Antibody variants against ribosome-binding factor A

The target is ribosome-binding factor A from Herpetosiphonaceae.

Target sequence: MAKNKRVEQVAEEIKTILSNAIQFEIQDPRLGFVTLTSVNVSPDLYHANINVSVMGDDTARKDSLATLDRAKGFLRRELGQQMKLRAVPELHFHLDVTIDTRQYMDTLFNQVDEERRVNPPKLDDE

Starting antibody Fv: VH: QVQLVQSGAEVKKPGASVKVSCKAFGYTFTDAYIHWVRQAPGQGLEWVGWINGGNGGTRYAQKFQGRVTMTRDTSISTAYMELSRLRSDDTAVYYCARSDFIGPPGALDYWGQGTMVTVSS VL: DIQMTQSPSSVSASVGDRVTIACQASQSISKYLNWYQQRPGKAPQLLIYKASNLQSGVPSRFSGSGSGTDFTLTINSLQPEDFATYYCQQYQSNPLTFGGGTKLEIK

The predicted pose of the binder on its target:
């Protein structure tokens, strides 16, 4: 019971920190619109499995996963700076295709670019 | 490890053009921006612009728009900055500096040694 | 454009002193501020990114703080190699802009 609550709390904190870092701190233009749908942390806290949804076609999904894999070191450093863990878990990104329909509908309802305009600047601004 | 090596010093007359090169080592050139920053003698740092190493896209500071052109050659991991219609107040050391796509944007973590460009009649 | 104002423009201090350098933005830049050290005749070097994070290899006597418009760089227990010019730089928006610099001189 207590260890399950700790694992769940760690998973939620990881989800919050990584969602923020991916949205605001990664400036790779090959990273698409990514949403973290779930984070599952192993009971020993050494591994985090992160399910992501990516808006767009298969090329956008492949490019976004490759970018997240390249960013693993940076993302683990962000976790280490913001969390008080003795060891930062290894990150494993997986595509969550079963949620794409729900997120597509949510994206249609949230078709406003205003929040992206007030976010930190992307250096490659077209 | 990561290193940026710039072309040598240049002396130019007013009205001429200069092209400065910046060769990158120790990282994947197409995964980062190259920024150009200049420093007039005894003065502070002034941002000129950036080029995306991957797609070649550029952004210039307004005061250089129309006079500066930034290009790159991915096959030799080299960025270039060309400044035209030179005047005496363009005399400065010109630096290239890297901003990785991964990590805090706008952080210039590695710098070239600088290229002195002197504009005199 | 976001203007960055550094103060003081110069400071004299002794080895072992604690020095604080200020940087102010003309509008909020959240935490999107970097600090650089430039020794005479050398290229600048990144010290601190995102207001408070030390770049790899930077001694722990350097620290940064602030958010919004007001930021500080603090150097505890000055060493001889710390006598240099220090620049802040915002990256909230293009164009990237630097402060005017603070020259730290030995007393």
């Amino acid at each position: 019971m207590a260890k399950n609550k700790r694992v769940e709390q760690v998973a939620e904190e990881i989800k919050t920190i990584l969602s923020n870092a991916i949205q605001f701190e990664i400036q790779d233009p090959r990273l698409g619109f990514v949403t973290l749908t779930s984070v599952n942390v192993s009971p020993d806290l050494y591994h985090a499995n992160i399910n992501v949804s990516v808006m767009g076609d298969d090329t956008a999904r492949k490019d976004s996963l490759a970018t997240l894999d390249r960013a693993k070191g940076f993302l683990r450093r962000e976790l280490g700076q913001q969390m008080k863990l003795r060891a930062v878990p290894e990150l494993h990104f997986h595509l969550d295709v079963t949620i794409d329909t729900r997120q597509y509908m949510d994206t249609l309802f949230n078709q406003v670019d205003e929040e992206r305009r007030v976010n930190p600047p992307k250096l490659d601004d077209e | 490890q990561v290193q940026l090596v710039q072309s040598g010093a240049e002396v130019k007359k007013p009205g001429a053009s200069v092209k400065v090169s910046c060769k990158a080592f120790g990282y994947t050139f197409t995964d980062a921006y190259i920024h150009w920053v200049r420093q007039a003698p005894g003065q502070g740092l002034e941002w000129v612009g950036w080029i995306n190493g991957g797609n070649g896209g550029t952004r210039y500071a307004q005061k250089f728009q129309g006079r500066v052109t930034m290009t790159r050659d991915t096959s030799i991991s080299t960025a270039y900055m060309e400044l035209s219609r030179l005047r005496s107040d363009d005399t400065a050391v010109y630096y290239c500096a890297r901003s990785d796509f991964i990590g805090p944007p706008g952080a210039l973590d590695y710098w070239g040694q600088g290229t002195m460009v002197t504009v005199s009649s | 454009d976001i203007q960055m104002t550094q103060s003081p423009s110069s400071v004299s201090a002794s080895v072992g002193d604690r020095v604080t350098i200020a940087c102010q933005a003309s509008q909020s830049i959240s935490k999107y501020l970097n600090w650089y050290q430039q020794r005479p005749g050398k290229a600048p070097q990144l010290l601190i990114y995102k207001a408070s994070n030390l770049q790899s290899g930077v001694p722990s006597r350097f620290s940064g703080s602030g958010s919004g418009t007001d930021f500080t760089l603090t150097i505890n227990s000055l060493q001889p190699e710390d006598f240099a010019t220090y620049y802040c730089q915002q990256y909230q928006s293009n164009p990237l802009t630097f402060g005017g610099g603070t020259k730290l001189e030995i007393k």

All structures here are computed, and each mutation's effect is inferred from predictions rather than measured.

The first mutant changes G to Y at heavy position 54 and S to R at light position 93, numbering each chain sequentially. It is predicted to bind far better than the start. Heavy G54 has no stable contact, whereas the tyrosine rests against target P29 and R30, and heavy T30 gains a backbone hydrogen bond to that arginine. Light 93 lacks a steady partner before and after. The tyrosine is the likelier cause, though the pair is not separated. Both mutations carry forward in the current lead.

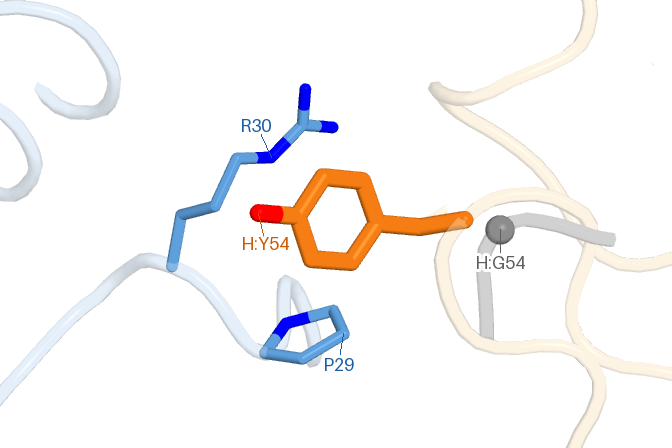
G to Y at heavy position 54 beside target P29 and R30, with the old side chain gray, the new one orange and target residues blue. Throughout, dashed lines are the polar contacts of just the one model drawn; the discussion ignores those that don't recur across predictions.

Changing Y to D at heavy position 54 and F to N at heavy position 101 gives a mutant that scores far below the current lead. The two rings had covered the target loop from Q27 to R30. With small polar groups in their place, the antibody cannot be positioned reliably, so lost packing is only a plausible explanation.

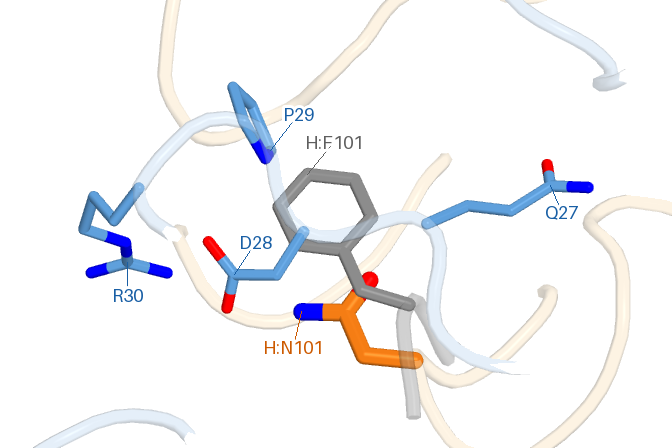
F to N at heavy position 101, overlaid on the earlier design's pose, with target Q27, D28, P29 and R30.

On its own, Y to H at heavy position 54 is predicted to bind far worse. Histidine still lies against target P29 and R30, so the contacts alone do not explain the drop. Tyrosine's larger ring may cover the proline and the arginine's long side chain more fully.

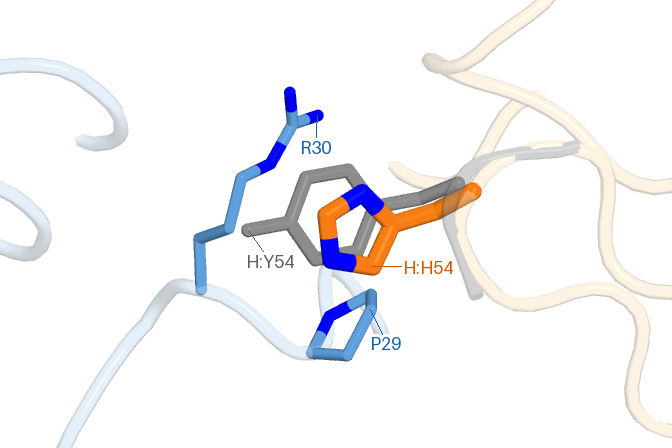
Y to H at heavy position 54, with target P29 and R30.

Together, Y to N at heavy position 33 and F to I at heavy position 101 are predicted to destabilize the complex greatly. Heavy Y33 had touched target L123 and hydrogen-bonded to D124, while asparagine only grazes target Q27. Isoleucine keeps backbone bonding to the target loop but misses P29, and the antibody shifts. Either mutation could be responsible.

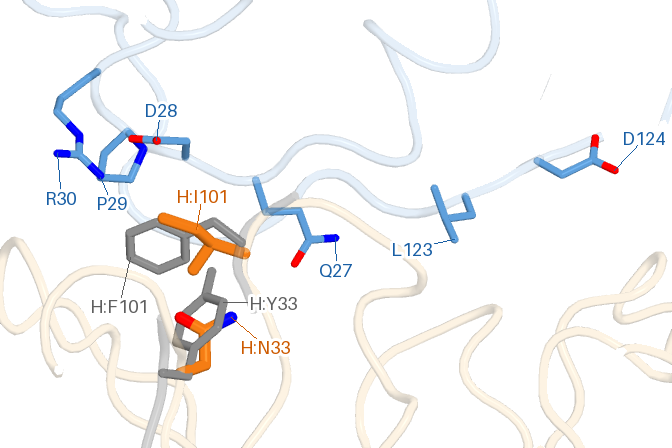
Y to N at heavy position 33 and F to I at heavy position 101, with target Q27 through R30, L123 and D124.

The next mutant pairs A to L at heavy position 107 with N to L at light position 53, and scores above the current lead. Light 53 trades a hydrogen bond to target Q81 for packing against it, while heavy 107 has no lasting contact in either form. The antibody resettles: heavy Y33 moves from target L123 and D124 to Q27, and heavy G103 gains a backbone-to-backbone hydrogen bond with target E25. Neither leucine can be credited alone, and both join the current lead.

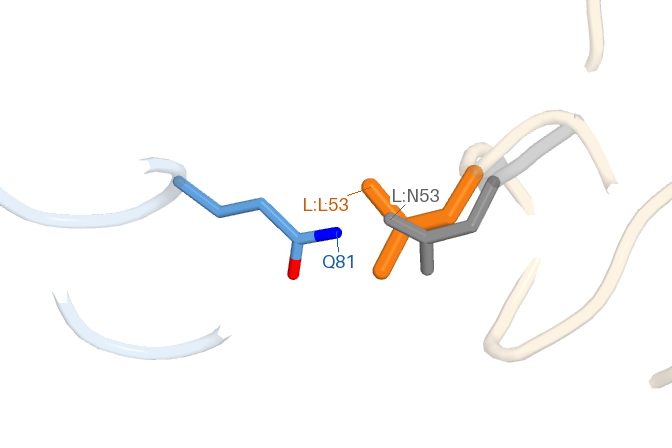
N to L at light position 53, with target Q81.

With W to Y at heavy position 50 and Y to L at light position 91, predicted binding is about unchanged. Heavy W50 only brushes target N119, and its replacement has no steady contact, nor does either residue at light 91. There seems little to lose here, and neither mutation is kept.

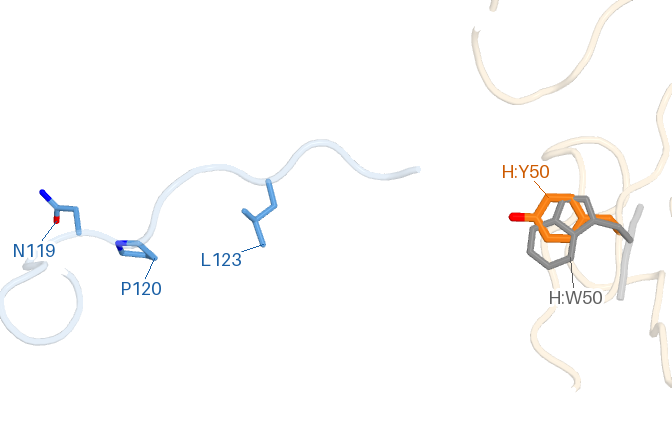
W to Y at heavy position 50, with target N119, P120 and L123.

A mutant carrying N to P at heavy position 55 and D to A at heavy position 100 is predicted to bind worse. The proline sits against target P29, which asparagine had merely skimmed, but neighboring heavy Y54 loses its own contact there. That may be a poor exchange. Heavy 100 has no stable target contact either way, though it could influence the shape of CDR-H3, the heavy chain's third binding loop.

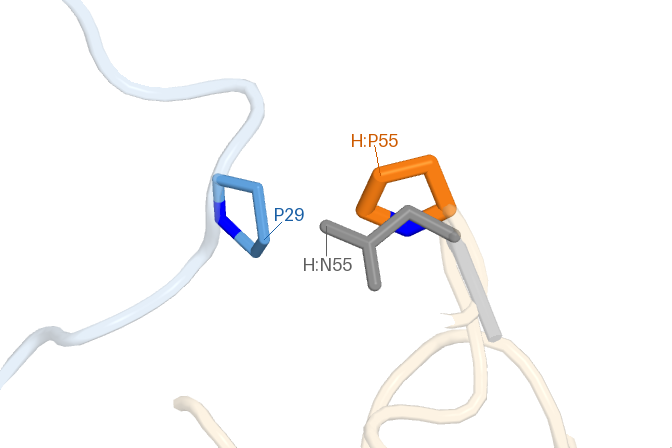
N to P at heavy position 55, with target P29.

Combining Y to L at heavy position 54 with G to R at heavy position 103 scores far below the current lead. The original residues supplied packing against target P29 and R30 and a backbone bond to target E25. No dependable arrangement emerges for the mutant, so its contacts are unknown. Both removing a ring and crowding a glycine site could contribute.

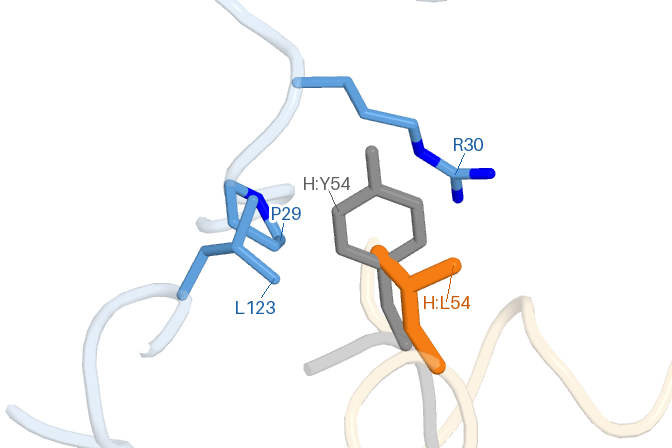
Y to L at heavy position 54, with target P29, R30 and L123.

The single mutation Q to Y at light position 92 scores about level with the current lead. Glutamine's faint contacts with target K122 and L123 disappear, and the antibody shifts so that heavy Y33 leaves target Q27 for L123 and D124. The two arrangements appear comparable, and the current lead stays.

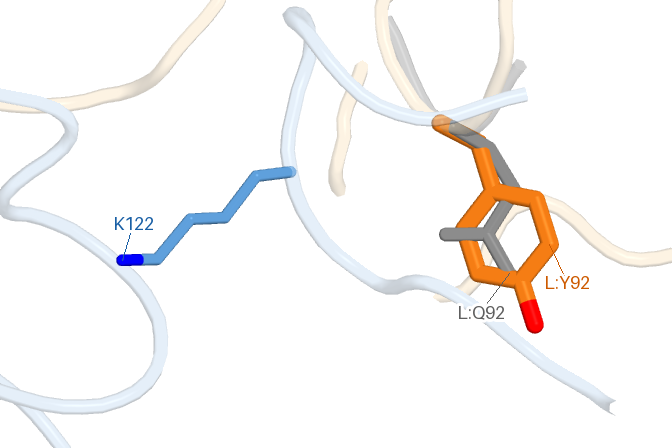
Q to Y at light position 92, with target K122.

Changing Y to W at light position 32 makes little difference to predicted binding. Neither ring engages the target consistently, so the added bulk apparently finds no use. Tyrosine is retained.

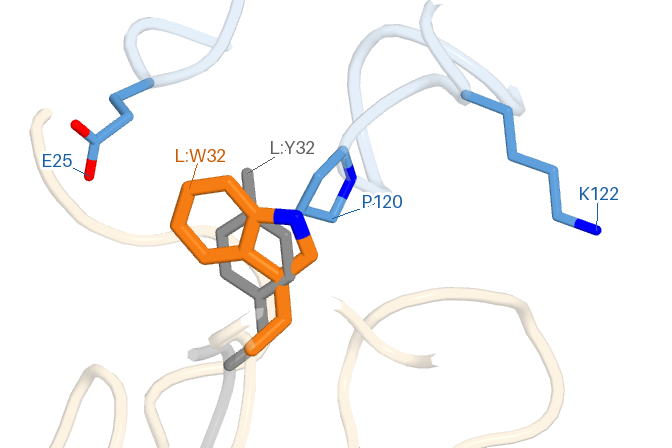
Y to W at light position 32, with target E25, P120 and K122.

Next, Y to T at light position 91 is predicted to stabilize the complex. Tyrosine had no steady target contact and threonine only grazes target K122, so the effect looks indirect. Hydrogen bonds form from the heavy G103 backbone to target Q27 and from light Y32 to target E25, while heavy P105 leaves both target residues. A small side chain may let nearby loops settle differently, which would fit the lack of gain in the earlier mutant carrying the larger leucine. This becomes the current lead.

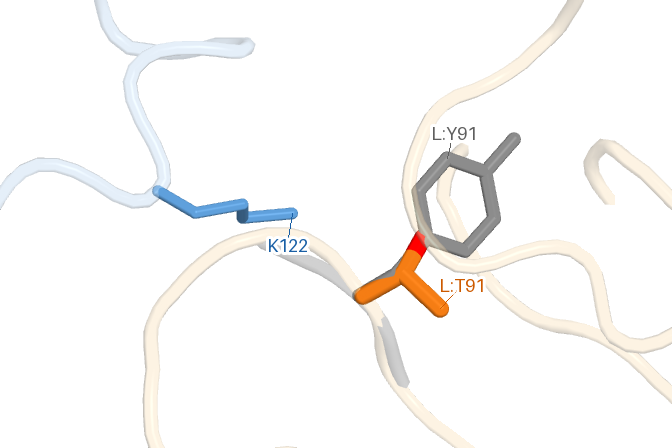
Y to T at light position 91, with target K122.

The mutant with P to K at heavy position 105 scores below the current lead. Proline had rested against target K122, whereas lysine lies against target Q27. The antibody shifts, losing the bond from heavy G103 to target Q27 and the packing of light K50 against target E25. Proline's rigidity may help hold CDR-H3 in place.

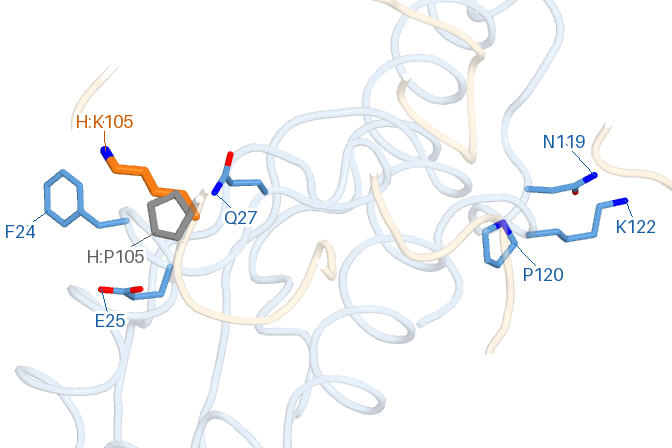
P to K at heavy position 105, with target F24, E25, Q27, N119, P120 and K122.

Pairing F to I at heavy position 101 with R to S at light position 93 gives a mutant predicted to bind far worse. Isoleucine preserves the backbone bond to target Q27 but gives up P29, the antibody moves, and heavy T30 loses its bond to target R30. Serine drops only a glancing contact with target K122. The contacts point toward heavy 101, though this pair cannot settle the matter.

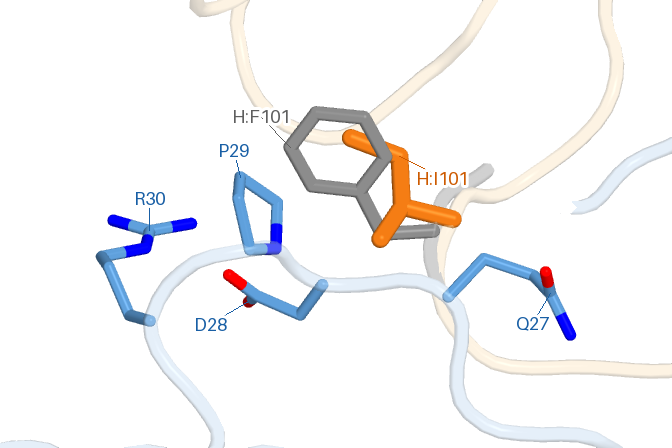
F to I at heavy position 101, with target Q27, D28, P29 and R30.

By itself, G to L at heavy position 103 is predicted to destabilize the complex sharply. Leucine reaches target F74 and keeps the bond to Q27, but loses the backbone pairing with target E25. Heavy T30 and Y54 also lose contacts with target R30 and P29, respectively. Glycine probably permits a close backbone approach that the new contacts cannot make up for.

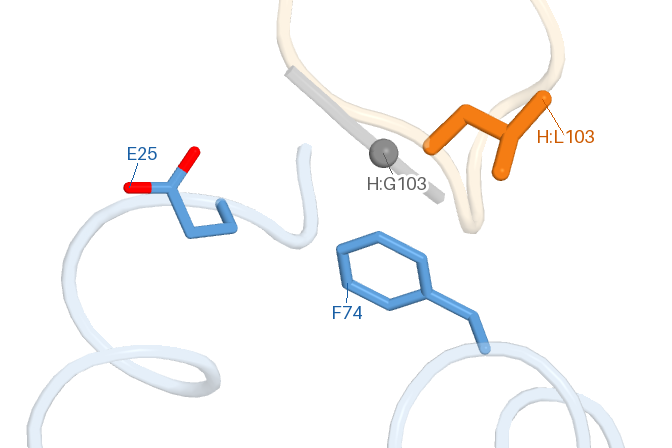
G to L at heavy position 103, with target E25 and F74.

With D to W at heavy position 31 and Q to M at light position 92, the mutant scores about the same as the current lead. Aspartate forms a salt bridge with target R30 but sits near the like charge of target D28. Tryptophan removes both interactions and leans on target R70, so gains and losses may cancel. Light 92 sheds only marginal contacts with target V118 and K122. Neither mutation carries forward.

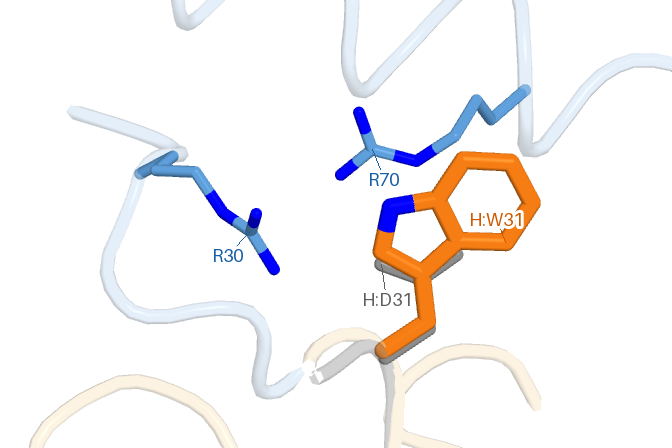
D to W at heavy position 31, with target R30 and R70.

Made alone, F to I at heavy position 101 is predicted to bind far worse. The backbone bond to target Q27 survives, but contact with target P29 is again lost, as is the bond from heavy T30 to target R30. This mutation is therefore sufficient for a large drop, probably because a short, branched side chain cannot span the loop as a flat ring does.

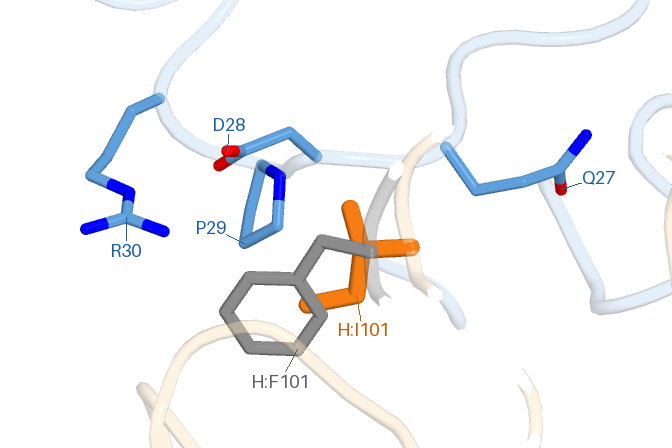
F to I at heavy position 101, beside target Q27 through R30.

Changing N to L at heavy position 52 and G to M at heavy position 103 gives a mutant scoring far below the current lead. Heavy 52 loses just a slight touch on target P29. Methionine, like leucine at heavy 103, keeps the bond to target Q27 but forfeits the one to E25, and heavy T30 again releases target R30. The resemblance suggests that replacing glycine is the main cost.

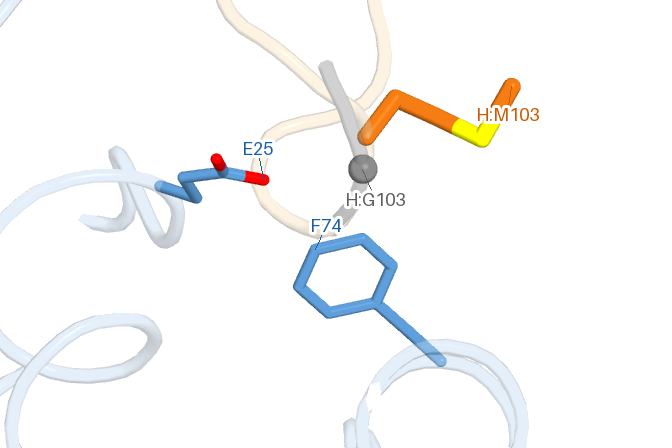
G to M at heavy position 103, with target E25 and F74.

The best design overall is the lead established by Y to T at light position 91. It also carries G to Y at heavy position 54, A to L at heavy position 107, N to L at light position 53 and S to R at light position 93. It is predicted to bind far better than the start, with a confidently modelled interface.

Final sequence: VH: QVQLVQSGAEVKKPGASVKVSCKAFGYTFTDAYIHWVRQAPGQGLEWVGWINGYNGGTRYAQKFQGRVTMTRDTSISTAYMELSRLRSDDTAVYYCARSDFIGPPGLLDYWGQGTMVTVSS VL: DIQMTQSPSSVSASVGDRVTIACQASQSISKYLNWYQQRPGKAPQLLIYKASLLQSGVPSRFSGSGSGTDFTLTINSLQPEDFATYYCQQTQRNPLTFGGGTKLEIK

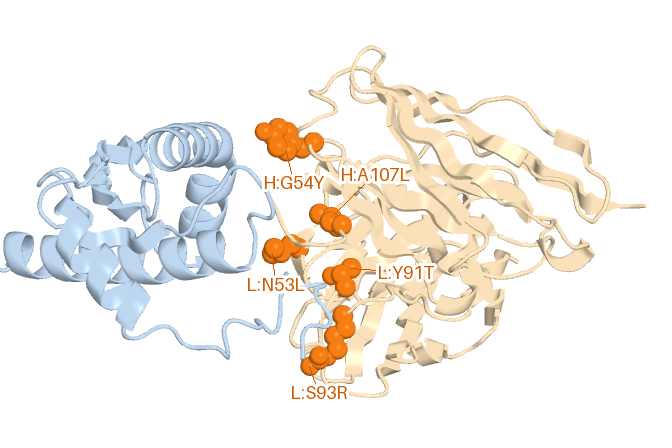
The whole final complex, with the target pale blue, the antibody pale orange and side chains that differ from the start shown as orange spheres.

The predictions favor a binder that grips the target loop from E25 to R30 with aromatic rings and backbone hydrogen bonds. They prefer tyrosine at heavy 54 against target P29 and R30, phenylalanine at heavy 101 across target Q27 to P29, and glycine at heavy 103, whose backbone bonds to target E25 and Q27. Proline at heavy 105 and a small threonine at light 91 appear to support this fit.

Around that core, nonpolar heavy I102 meets target R70, A71 and F74, positively charged light K50 pairs with target E25 and E78, and light L53 rests on target Q81, though none of these contributions is tested alone. Mutants at heavy 31 and 50 and light 32 and 92 leave predicted binding little changed. The predictions argue against smaller replacements for the rings at heavy 54 and 101, bulk at heavy 103, and new contacts that come at the expense of packing against target P29 or backbone bonding to target E25.